Designing a minibinder against L-rhamnose mutarotase

A tryptophan sits in a surface loop of L-rhamnose mutarotase from Propionibacteriaceae, offering a binder a broad ring to lean on. Glutamates flank it, and a nearby helix presents arginines, a serine and a small nonpolar patch. This is the site for a helical minibinder of 91 residues.

The target sequence: MPRYCLRGQVRPDQVAEYRRVHTEVWPEMLAALRDAGWHDYSLYVGDDGVLVGFVSTDAGDDLDAIQRRVQGPVNDRWQRSVAALFASEGAPDQAWQVLPEVFHLD

The starting binder: DSEEEINELLRELSRLINKVSGQDDEILDALIDIQFIFFKILDMVRSGATREEFEEALEEAKEIIEAHKEYPAFKEVYEIFLRVYDVIFNN

Every effect reported here rests on a computed assessment of a predicted interface, so neither structures nor outcomes are measured.

At the start, the binder's first helix and the loop after it lie against the target's Glu17, Arg20 and the loop around Trp26. Its second helix runs past the target's Arg77 and Arg80 toward Ala84 and Leu85. Each change is made to the best design so far and compared with it.

F39Y, in the binder's second helix, is predicted to boost binding. Phenylalanine rests against the target's Ala84 and Leu85. Tyrosine keeps those contacts and also reaches the target's Glu17, packing against it and forming a hydrogen bond. Elsewhere, binder Ile17 settles against target Trp26. The gain plausibly comes from adding a polar tip without giving up the ring, and Tyr39 is carried forward.

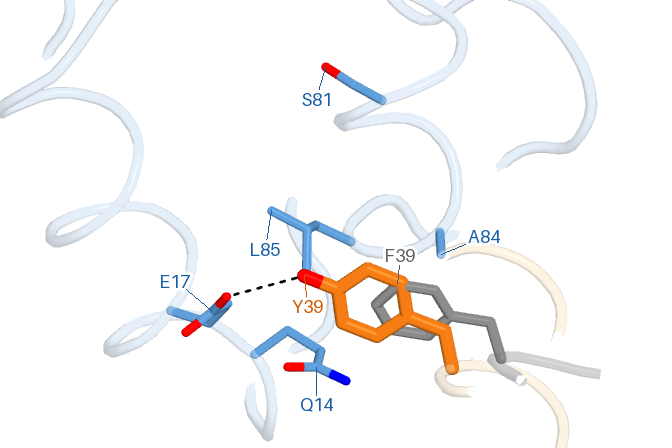
F39Y, with the old side chain in gray, the new one in orange, and target residues including Glu17, Ala84 and Leu85 in blue. Each close-up shows one of several predicted models, with close polar atoms joined by dashes; a bond that most other predictions lack is treated as absent in the text.

With L42T, further along that helix, predicted binding is essentially unchanged. Leucine and threonine both only graze the target's Gln14, so there seems little to gain or lose. Leu42 stays.

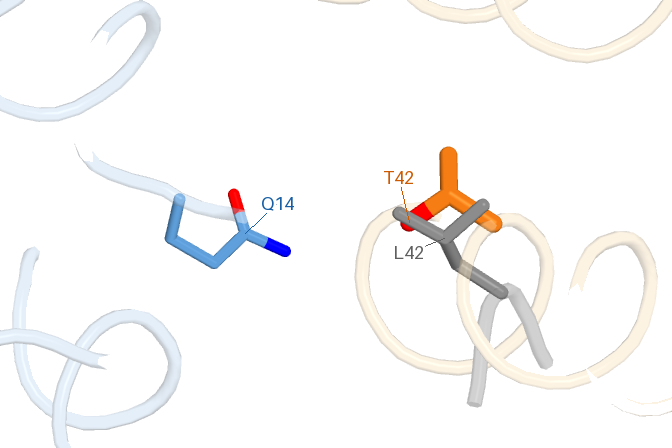
L42T beside the target's Gln14.

S14R, in the first helix, makes predicted affinity rise sharply. Serine forms a hydrogen bond with the target's Arg20. Arginine instead lies against target Val21 and Ser81 and hydrogen bonds to both the side chain and backbone of Ser81. Its length and polar tip probably help by letting it span neighboring target helices. Binder Tyr39 loses its hydrogen bond to target Glu17, yet this becomes the best design so far.

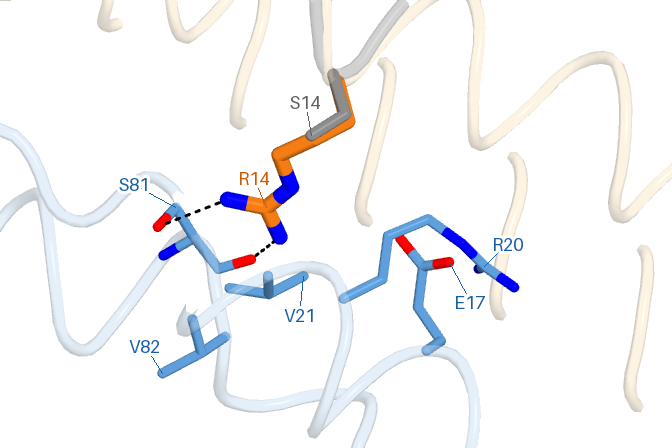
S14R among the target's Arg20, Val21 and Ser81.

G22N, in the loop after the first helix, is computed to be unfavorable. The backbone hydrogen bond to the target's Glu28 survives, so the local contacts do not explain the loss. Glycine may simply suit the shape of this turn, and it is retained.

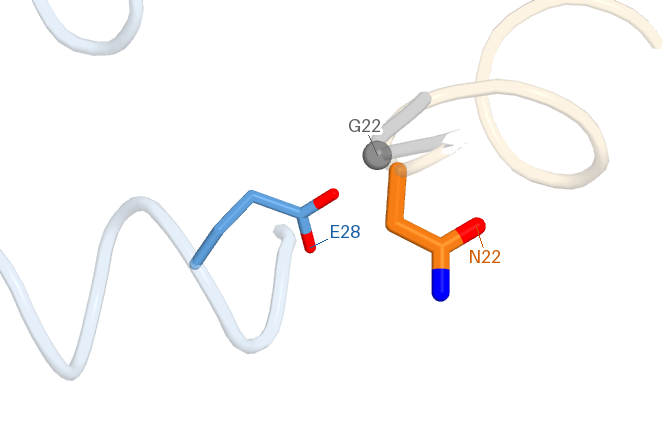
G22N next to the target's Glu28.

For I17F, in the first helix, the predicted effect is strongly negative. Isoleucine touches the target's Trp26, while phenylalanine touches Ser81 as well. Several neighboring contacts shift, and binder Arg14 loses its hydrogen bond to the Ser81 side chain. The larger ring may be crowding space that the arginine uses. The binder keeps Ile17.

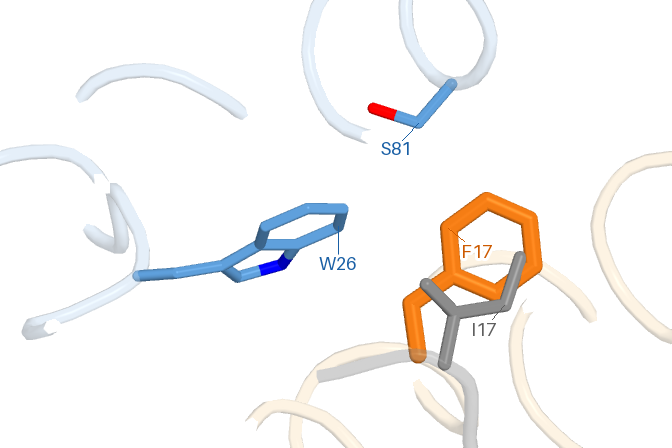
I17F with the target's Trp26 and Ser81.

Predicted affinity falls with L28V, in the second helix. Leucine spans the target's Trp26 and Arg77, but the shorter valine reaches only Arg77. Binder Arg14 also gives up part of its hold on target Ser81 and pairs with target Glu17. Leucine's extra reach appears useful, and it remains in place.

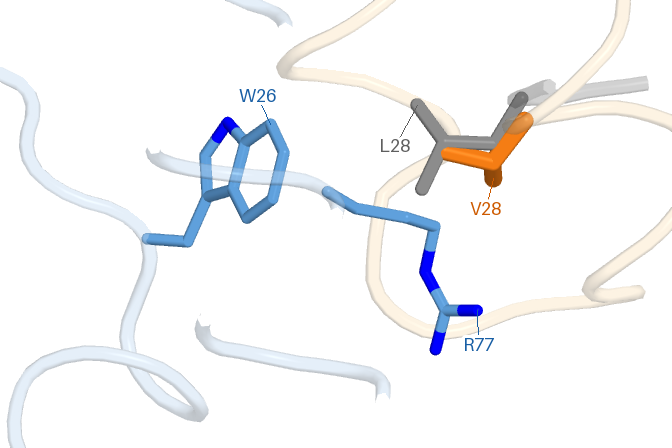
L28V near the target's Trp26 and Arg77.

N18H, late in the first helix, is predicted to diminish binding greatly. The asparagine amide, which can both donate and accept hydrogen bonds, makes them with the target's Glu24 and Trp26. Histidine rests against both residues but bonds only to the backbone of Glu24, and binder Arg14 again loosens from target Ser81. Added bulk seems a poor substitute for well-placed polar groups, so Asn18 stays.

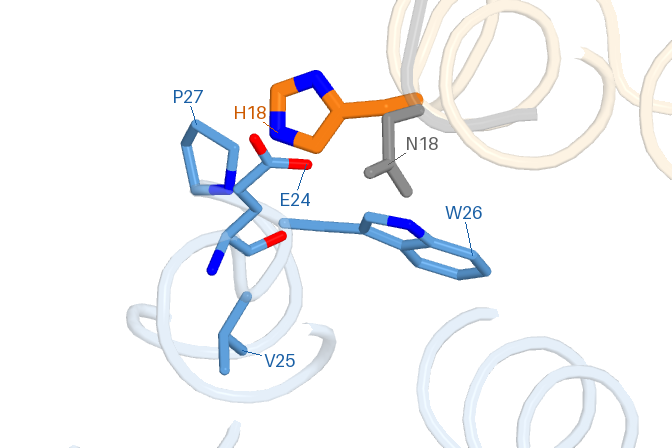
N18H alongside the target's Glu24, Val25, Trp26 and Pro27.

D29M, in the second helix, is computed to be highly unfavorable. Aspartate lies against the target's Arg77 and forms salt bridges with Arg77 and Arg80. Methionine still touches Arg77 but has no charge to offer, which is the likely cause of the drop. The change is discarded.

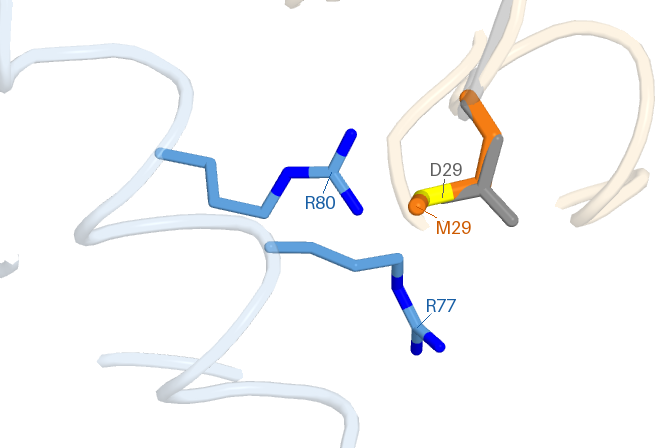
D29M facing the target's Arg77 and Arg80.

With D29P at the same position, predicted binding is also much reduced. Proline forms no salt bridges and only brushes the target's Arg80, while binder Leu28 loses contact with target Trp26. Beyond removing the charge, proline may distort the helix, since it lacks the backbone NH that helical hydrogen bonding needs. Asp29 is kept.

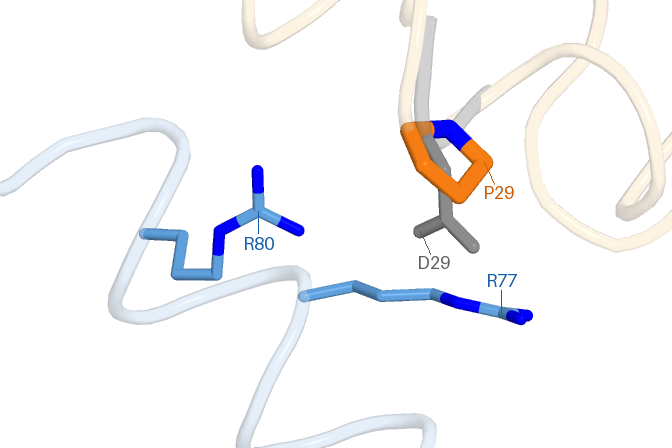
D29P with the target's Arg77 and Arg80.

R14Y, back in the first helix, makes predicted affinity fall steeply. Tyrosine keeps the contact with the target's Val21 but leaves Ser81, bonding to the backbone of Glu24 instead. Binder Asn18 meanwhile loses its hydrogen bonds to target Glu24 and Trp26. Neither serine nor tyrosine at this position engages Ser81, which suggests that arginine's advantage lies in that link more than in size alone. Arg14 remains.

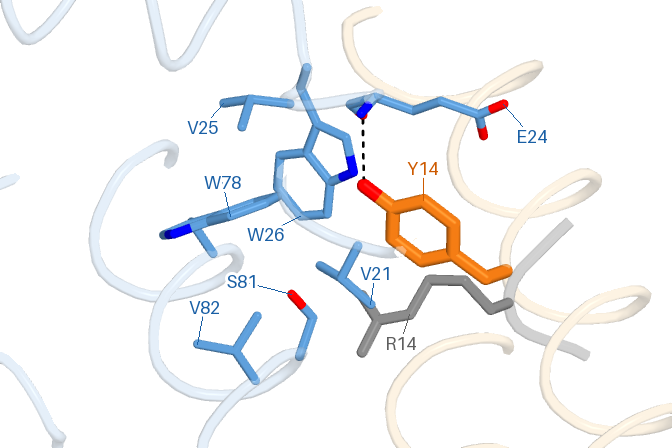
R14Y amid target residues including Val21, Glu24, Trp26 and Ser81.

The predicted effect of R46E, at the far end of the second helix, is about neutral. Arginine forms a salt bridge with the target's Asp13 while sitting near the target's positive Arg11. Glutamate reverses the arrangement, pairing with Arg11 and sitting near the negative Asp13. Either charge meets both attraction and repulsion, so the trade probably evens out. The binder keeps Arg46.

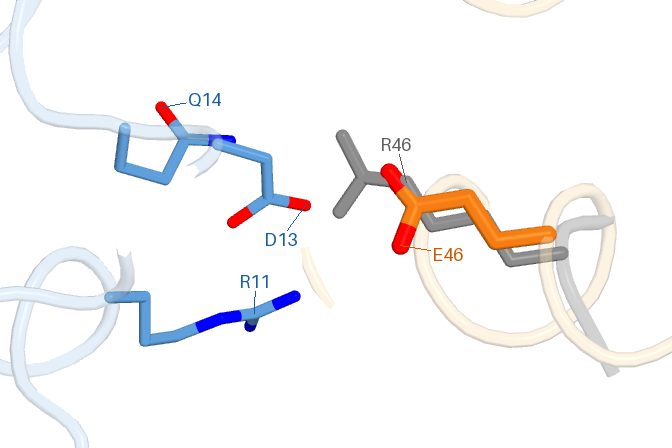
R46E near the target's Arg11, Asp13 and Gln14.

D25S, early in the second helix, is predicted to diminish binding. Aspartate lies against the target's Arg77 and forms a salt bridge with it, whereas the small, neutral serine hardly reaches it. Binder Arg14 also loses some contact with target Ser81. The missing charge is a likely cause, and Asp25 is retained.

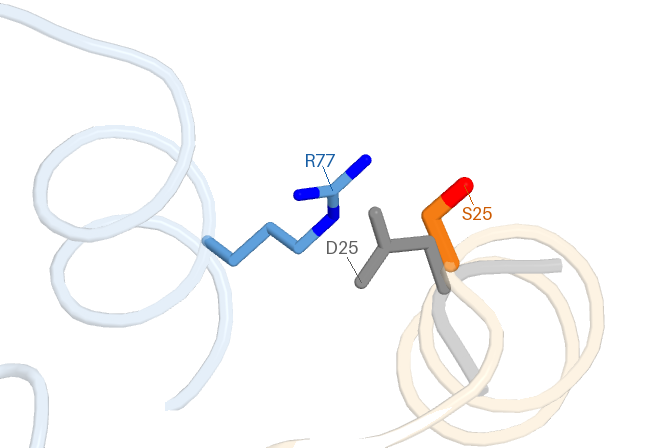
D25S beside the target's Arg77.

With N7R, in the first helix, predicted binding is improved. Asparagine makes only glancing contact with the target's Gln14. The longer arginine hydrogen bonds to Gln14, forms a salt bridge with target Asp13 and bonds to that residue's backbone too. Elsewhere, binder Gln35 gains a hydrogen bond to the backbone of target Ser81. A nearly idle position appears to have become an anchor, and this is now the best design so far.

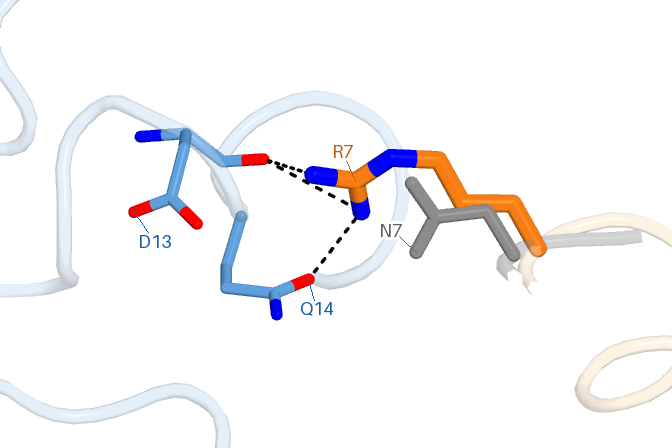
N7R with the target's Asp13 and Gln14.

D29Q, in the second helix, has a negative predicted effect. Glutamine is polar but uncharged, and it only skims the target's Arg77 and Arg80, where aspartate forms salt bridges. Methionine, proline and glutamine differ widely, yet all lose those pairings, which points to charge as what this position needs. Asp29 stays.

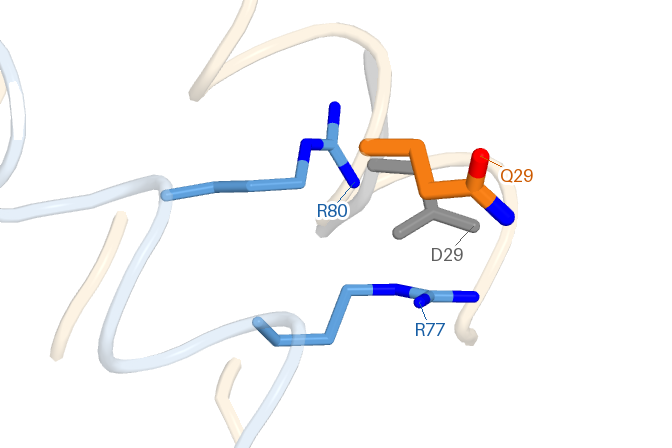
D29Q opposite the target's Arg77 and Arg80.

D1S, at the binder's amino terminus, leaves predicted binding about the same. Neither residue makes lasting contact with the target, and the change is not adopted.

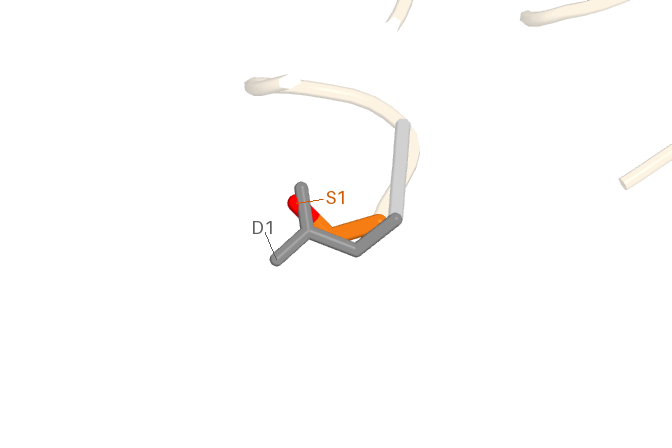
D1S, with no target residue near enough to be drawn.

H68I, in the third helix, is computed to be roughly neutral. Neither histidine nor isoleucine engages the target consistently. Binder Tyr39 picks up a contact with target Gln14, to no evident benefit, and His68 is kept.

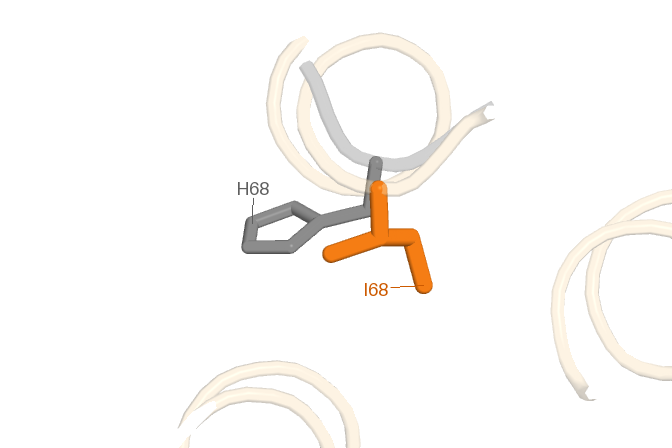
H68I, with no target residue within drawing range.

The best design overall is the one made by N7R, which also carries F39Y and S14R. Its predicted binding is much improved over the start, and its interface is modelled with confidence.

Its sequence: DSEEEIRELLRELRRLINKVSGQDDEILDALIDIQFIFYKILDMVRSGATREEFEEALEEAKEIIEAHKEYPAFKEVYEIFLRVYDVIFNN

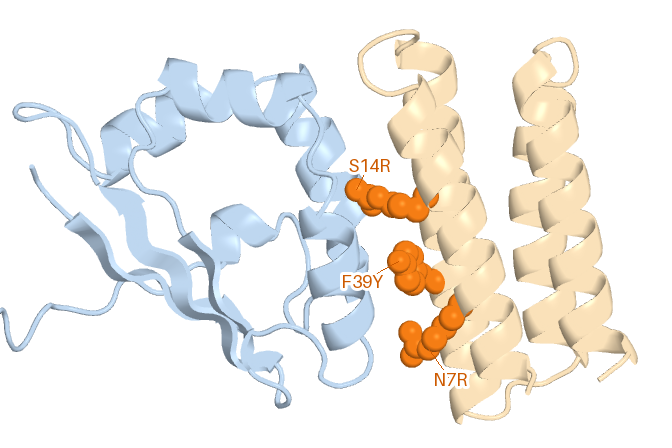
The whole final complex, with the target in pale blue, the binder in pale orange, and the side chains changed by N7R, S14R and F39Y as orange spheres.

Against this target, the predictions favor long, positive side chains at two places on the binder's first helix: Arg14 to reach the target's Val21 and Ser81, and Arg7 to engage its Asp13 and Gln14. Around the target's Trp26, they favor the aliphatic side chains of binder Ile17 and Leu28, the amide of Asn18 for hydrogen bonding, and Gly22 in the adjoining loop. On the second helix, they favor negative charge at Asp25 and Asp29, facing the target's patch of Arg77 and Arg80, and a tyrosine at position 39 over the target's Ala84 and Leu85.

The predictions argue against removing those negative charges, putting proline at position 29, shortening Leu28, or placing aromatic rings at binder positions 14, 17 and 18, where each ring tried comes with the loss of a neighbor's hydrogen bonding. The changes tried at positions 1, 42, 46 and 68 make little computed difference. What the predictions favor most is a side chain that reaches a new polar partner while leaving the contacts around the target's Trp26, Arg77 and Ser81 intact.